User: A leucine sits exposed on a helix of my target, a DUF1871 domain-containing protein from Bacillales, with acidic residues nearby. How does my 73-residue minibinder meet that surface?

Target: MRKELQTNLQFVDVLNEWDPFHLKNGDYDTEIADTIQAVHELNDPSKLAKRIQAIYEFSFEKIIPMNSCLKVAEELLMIKENESCSL

Starting binder: SEERRARRLLRALFERAKEVKPEVEGKSLAERRRALAEIIEAAQRAGFKPSSIRFQVLVIIVAVRLTGERLLQ

Modelled complex:
Amino acid sequence: MRKELQTNLQFVDVLNEWDPFHLKNGDYDTEIADTIQAVHELNDPSKLAKRIQAIYEFSFEKIIPMNSCLKVAEELLMIKENESCSL
Amino acid sequence: SEERRARRLLRALFERAKEVKPEVEGKSLAERRRALAEIIEAAQRAGFKPSSIRFQVLVIIVAVRLTGERLLQ
């Protein structure tokens, strides 16, 4: 229970630092929440990256390069994997 | 769909938090926590389950924005 909250806090920290459209007052709160939901649903980096691209495209009508989406997807999945595999 | 409805509700709640933030700037921590509680209650009334990921993320983000507190306390 506390581990889930800590993991979601880490996802928020990563996504708050990610500004794919270079907005000076970047407001990605809704997209961050949807992305974190997707991180909990998907384990494949390519599927997660496509979902992230779609989430942001719906809100901003702009396409983040798949390269960038994949990098953040892999970072998020690494955090998720580390939580579940604490020796 | 239920997913699109949830996204619209979540966006509305985040927009409400953005409108509330300047109203509570300079006020006591107790007043800012009260503003946070009102947004949380609105989310629950709109149908977000306490266990849902979107609800947890909403609370995390809005708590930091309105009170400066991370929910680890």
């Amino acid at each position: 229970m506390r581990k889930e909250l800590q993991t979601n806090l880490q996802f928020v920290d990563v996504l708050n630092e990610w500004d794919p459209f270079h907005l000076k007052n970047g407001d990605y709160d809704t997209e961050i929440a949807d992305t974190i939901q997707a991180v909990h649903e998907l384990n494949d980096p390519s599927k997660l990256a496509k979902r992230i691209q779609a989430i942001y495209e719906f809100s901003f009508e702009k396409i983040i390069p798949m390269n960038s989406c994949l990098k953040v997807a892999e970072e998020l999945l690494m955090i998720k994997e580390n939580e579940s595999c604490s020796l | 769909s239920e997913e699109r409805r949830a996204r619209r509700l979540l966006r509305a709640l985040f927009e409400r938090a953005k409108e509330v933030k300047p109203e509570v700037e300079g006020k006591s921590l107790a007043e800012r926590r009260r503003a946070l509680a009102e947004i949380i209650e609105a989310a629950q009334r709109a149908g977000f389950k306490p266990s849902s990921i979107r609800f947890q993320v909403l609370v995390i983000i809005v708590a930091v924005r309105l009170t400066g507190e991370r929910l680890l306390q």

Reply: Binder helix 3 lies across that leucine, target Leu9, and across Val12, Ala33 and Ile36. Helix 1 lies alongside, and basic binder residues pair with target aspartates. All structures and binding effects here are computed, and none has been checked by experiment.

User: Call the best design so far the template, and compare each trial with it. Does Phe14Asn cost us any binding?

Reply: Yes, a large loss is predicted. Phe14, in binder helix 1, rests against target Asp29 and Thr30. With asparagine, no reliable bound arrangement emerges, suggesting that a small polar amide cannot replace the ring's broad surface.

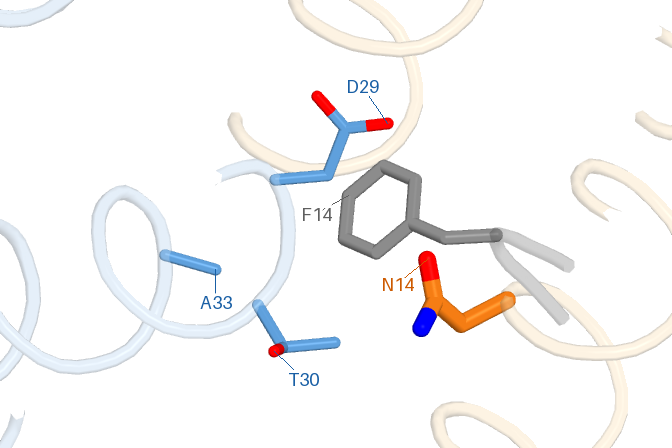
Phe14Asn near target Asp29, Thr30 and Ala33, with the old side chain gray, the new one orange and target residues blue. These views use one predicted model apiece and draw its polar contacts as dashes; the text goes by what most predictions agree on, which may be fewer bonds.

User: Would Leu72Ile be worth keeping?

Reply: Not especially; predicted binding barely changes. Either side chain reaches target Leu9 from the binder's terminal loop, so this hydrophobic contact seems to accept both shapes.

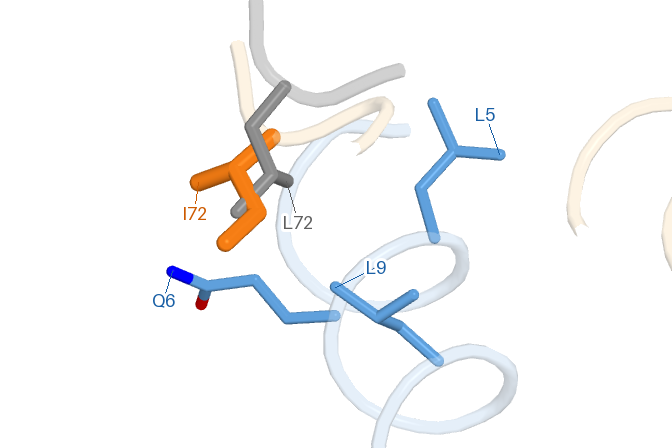
Leu72Ile beside target Leu5, Gln6 and Leu9.

User: Tell me what Ile60Tyr does to affinity.

Reply: It lowers the expected affinity. Binder Ile60, in helix 3, nestles among target Leu5, Asn8, Leu9 and Val12. Tyrosine retains only Leu9, probably because its long, flat ring fits that space poorly.

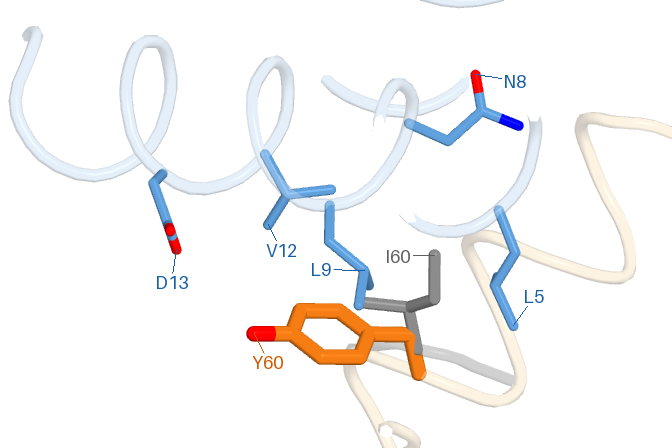
Ile60Tyr with target Leu5, Asn8, Leu9 and Val12.

User: Say what Arg7Met, Arg11Thr and Val57Tyr together do to the interaction.

Reply: They loosen it greatly in the model. In the template's helix 1, Arg7 forms a salt bridge with target Asp34 and Arg11 grazes Thr30, while Val57 in helix 3 sits against target Ala33 and Ile36. The variant cannot be placed with confidence. Lost charge pairing or crowding by tyrosine could each be responsible.

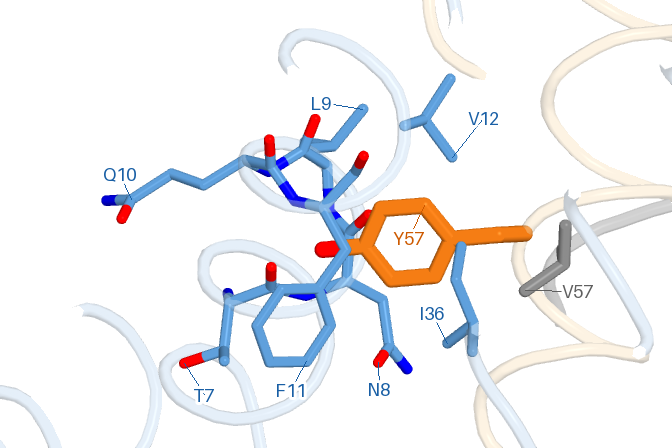
Val57Tyr, overlaid on the earlier design's pose, with target Asn8, Val12 and Ile36.

User: What is the expected outcome of Ile53His, Arg54Leu and Leu72Tyr?

Reply: Binding is likely impaired. In helix 3, histidine keeps target His40 but trades Ile36 and Gln37 for Glu4, and hydrogen-bonds to Asn8 and His40. Binder Leu54 touches target Ala33, giving up Gln37 and the Asp34 salt bridge, while position 72 moves from target Leu9 to Leu5. Binder Ile61 also gains target Ile32, but the new contacts apparently fail to repay the losses.

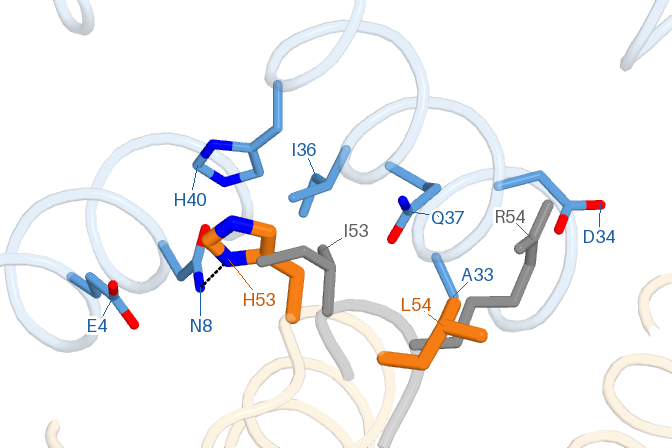
Ile53His and Arg54Leu with target Asn8, Asp34, Ile36 and His40.

User: I only have budget for mutations that improve binding. Does Leu71Asp qualify?

Reply: It qualifies; predicted binding goes up, and Asp71 enters the template. The loop leucine only brushes target Leu5, aspartate has no lasting partner, and binder Arg54 loses its contact with target Gln37. These contacts don't explain the gain.

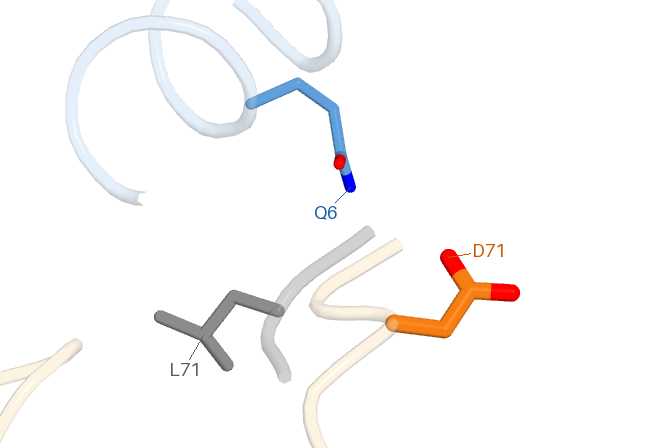
Leu71Asp near target Gln6, with the old binder overlaid on the new pose.

User: Does Ala46Leu cost us anything?

Reply: No, modeled binding holds. Neither residue engages the target from this spot in helix 2, and the template keeps alanine.

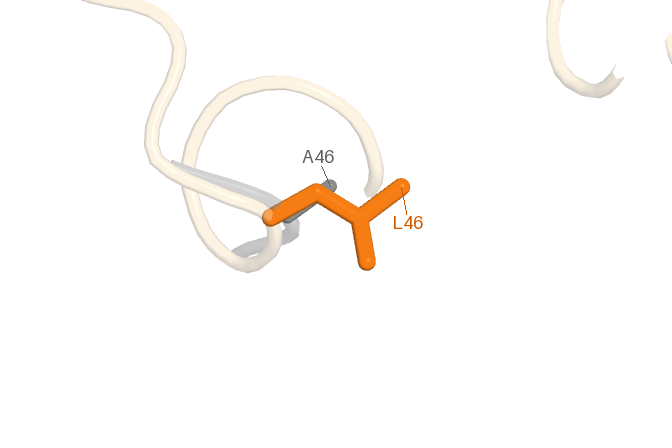
Ala46Leu, with no target residue close enough to draw.

User: If Arg7Leu, Ile60Val and Arg70Tyr were adopted, would they be worth keeping?

Reply: No, predicted binding declines sharply. Binder position 7 still touches target Phe58, and loop position 70 still touches target Leu9, but their respective salt bridges to Asp34 and Asp13 disappear. The shorter valine keeps only target Leu9. Charge pairing and fit change together, so no single mutation takes the blame.

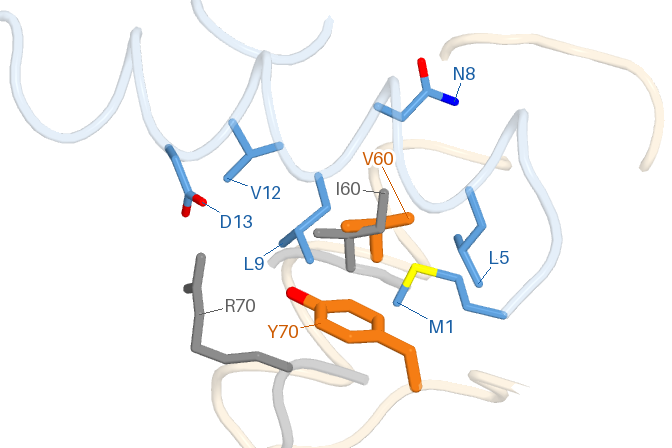
Ile60Val and Arg70Tyr with target Leu5, Leu9, Val12 and Asp13.

User: What does Glu15Arg do to affinity?

Reply: It leaves computed affinity about the same, so the template stands. In the starting design, Glu15 of helix 1 lies near the like charge of target Asp27. Reversing the charge could help in principle, but neither side chain makes a stable contact in this comparison.

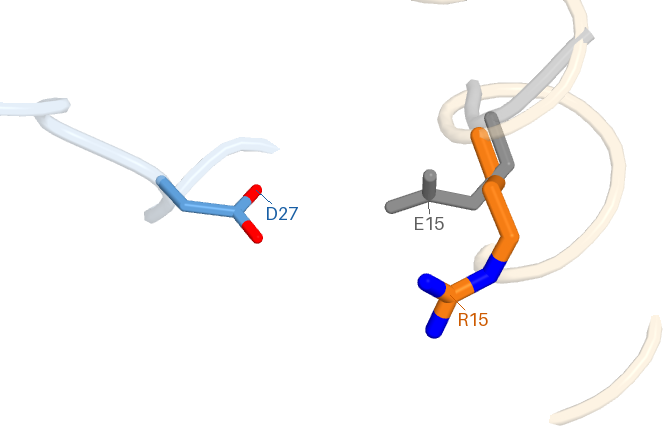
Glu15Arg near target Asp27.

User: Say what Arg70Lys does to the interaction.

Reply: It is predicted to loosen it greatly. Lysine preserves the salt bridge to target Asp13 but loses arginine's contact with target Leu9. Positive charge alone therefore seems insufficient: arginine's longer, flat-ended side chain may serve both neighbors at once.

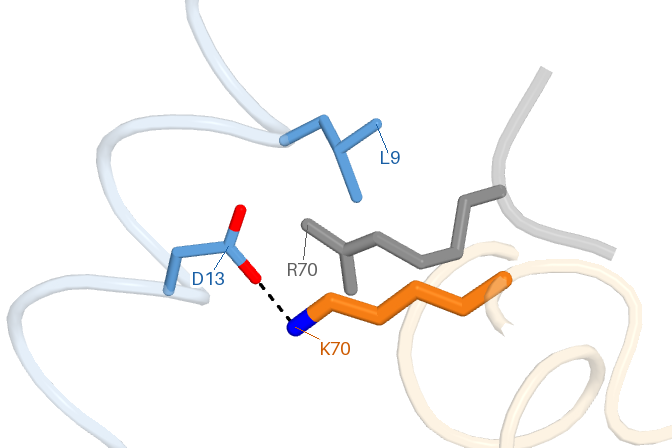
Arg70Lys beside target Leu9 and Asp13.

User: Report the expected outcome of Ile60Met, Val64Ile and Arg65Gln.

Reply: Binding is likely weaker than the template's. All three lie in helix 3. Methionine keeps target Leu5, Asn8 and Leu9 but misses Val12, and isoleucine newly skims target Leu9. Glutamine turns the salt bridge to target Asp29 into a hydrogen bond, while binder Arg54 regains target Gln37. The poorer fit, the missing charge or both may matter.

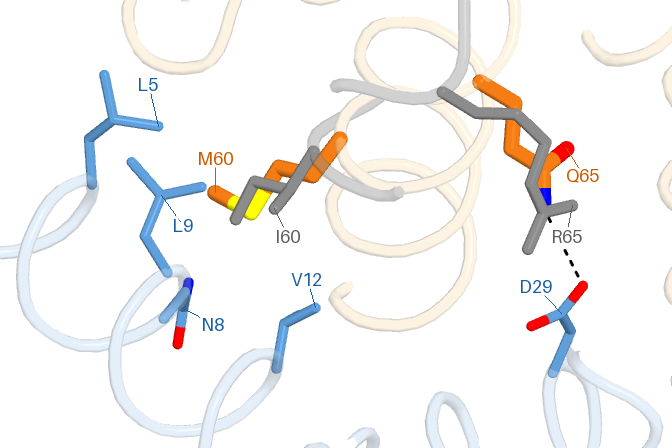
Ile60Met and Arg65Gln with target Leu9, Val12 and Asp29.

User: Do Leu9Asn, Pro22Lys and Ser28Pro, made together in the binder, earn a place?

Reply: They do; predicted binding rises, and all three join the template. Binder positions 9 and 22 are in helix 1 and position 28 is in a loop, and none holds a target contact before or after. An effect on the binder's own shape is possible, but the cause is unresolved.

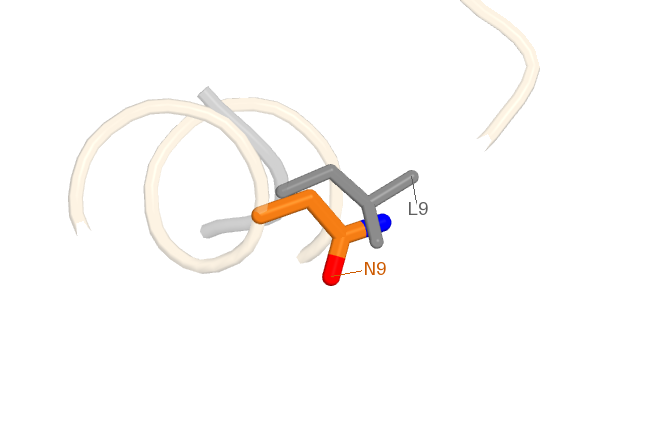
Binder Leu9Asn, with no target residue near enough to show.

User: Is there a binding cost to Arg7Pro, Arg11Met and Arg70Ala?

Reply: Yes, a heavy one is expected. In this template, Arg7 meets target Asp34, Phe58 and Ser59, and proline loses them all. Methionine gives up binder Arg11's salt bridge to target Glu31 and merely grazes Thr30. Alanine keeps target Leu9 but loses Asp13. The binder also shifts, plausibly because charge pairs vanish and proline strains helix 1.

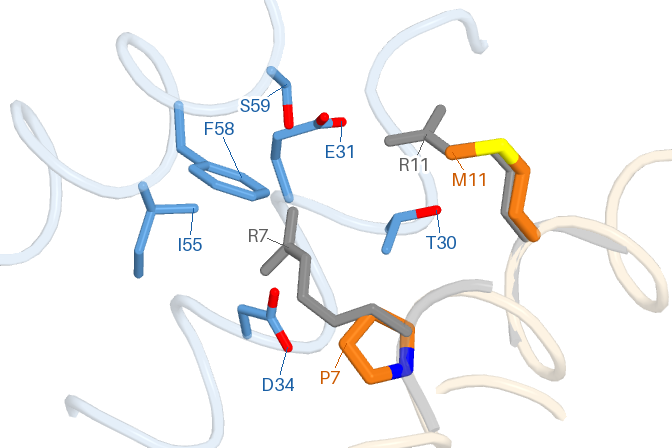
Arg7Pro and Arg11Met with target Glu31, Asp34, Phe58 and Ser59.

User: Would Ala6Val be worth adopting?

Reply: Not especially; computed binding hardly moves. This helix 1 position stays off the target, and binder Leu10 loses its contact with target Thr30 at no evident cost.

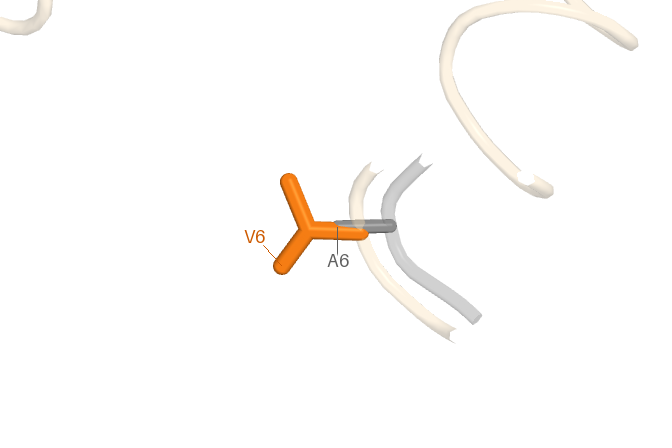
Ala6Val, with no target residue within drawing distance.

User: Tell me how Val64Leu affects affinity.

Reply: Predicted affinity is essentially unchanged, so valine stays. Valine skims target Leu9, and leucine adds only a light touch on Val12. Binder Ile61 gains target Ile32, while binder Leu10 loses target Thr30. Position 64 seems too peripheral for the added bulk to count.

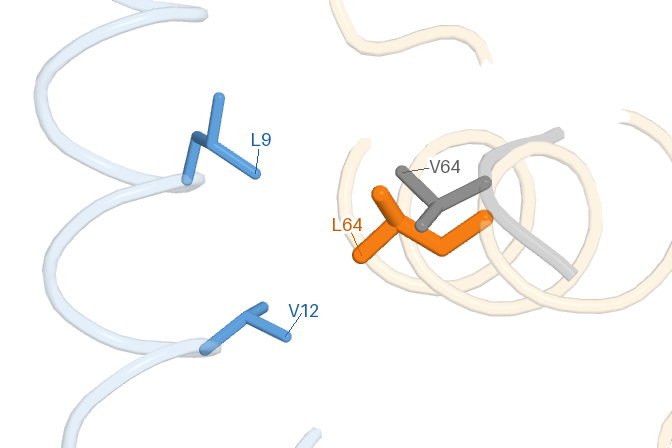
Val64Leu beside target Leu9 and Val12.

User: What do Arg7Leu, Ile60Glu and Leu72Gln do to the interaction?

Reply: They loosen it severely in the model. Binder position 7 exchanges its hold on target Asp34, Phe58 and Ser59 for glancing contact with Thr30 and Asp34. Glutamate touches target Leu5 and Leu9 but loses Asn8 and Val12, and its charge probably suits that oily patch poorly. Glutamine drops a faint contact with target Leu5, and binder Gln56 loses its hydrogen bond to target Asn8. Each mutation's share is unknown.

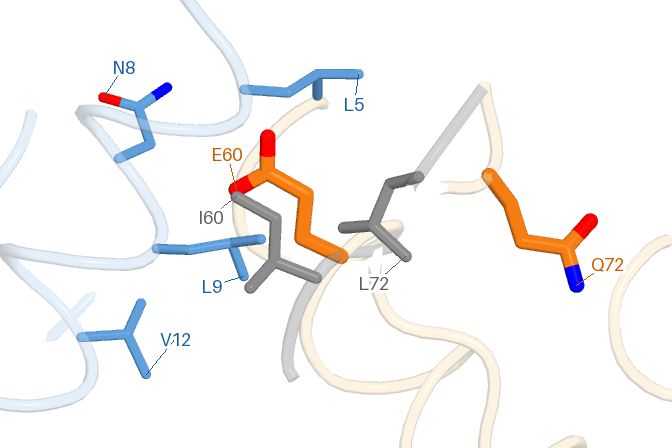
Ile60Glu and Leu72Gln with target Leu5, Asn8, Leu9 and Val12.

User: Report the expected outcome of Arg70Asn.

Reply: Binding is likely far weaker than the template's. Asparagine holds neither target Leu9 nor Asp13, presumably because it is short and neutral.

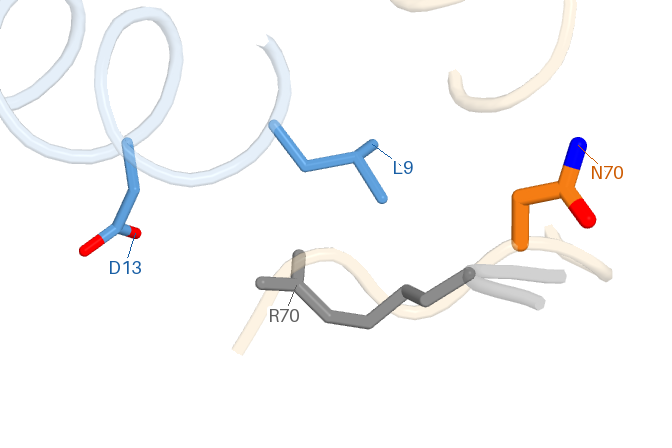
Arg70Asn with target Leu9 and Asp13.

User: Which design comes out best, and what does this target want?

Reply: The best carries Leu9Asn, Pro22Lys, Ser28Pro and Leu71Asp. It is predicted to bind far better than the start, with a confidently modeled interface.

Final binder: SEERRARRNLRALFERAKEVKKEVEGKPLAERRRALAEIIEAAQRAGFKPSSIRFQVLVIIVAVRLTGERDLQ

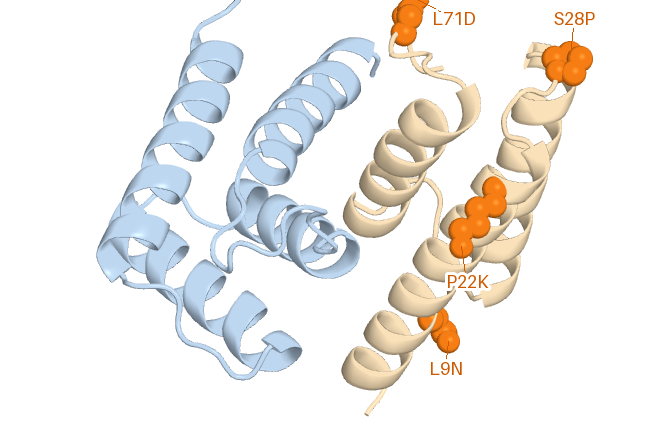
The final complex, with the target pale blue, the binder pale orange and side chains that differ from the start as orange spheres.

The predictions favor a closely fitted hydrophobic center. Binder Phe14 covers target Asp29 and Thr30, and binder Ile60 fits against target Asn8, Leu9 and Val12. Every variant replacing Ile60 fares worse, though only tyrosine is tried alone. Binder Ile53, Val57 and Ile61 extend this surface, and Gln56 hydrogen-bonds to target Asn8, but their individual worth is untested.

Around that center, the predictions favor positive side chains facing the target's acids. The clearest case is binder Arg70, which spans target Leu9 and Asp13 as even lysine does not. Binder Arg7 and Arg54 pair with target Asp34, Arg11 with Glu31, and Arg65 with Asp29, though their support comes from combined mutations. Binder Lys18, never varied, pairs with target Asp27.

The modeled gains come from positions with little or no target contact, so those are worth exploring. At the interface, the predictions argue against removing the arginines, replacing Phe14 with a small polar residue, or changing the size or charge of Ile60.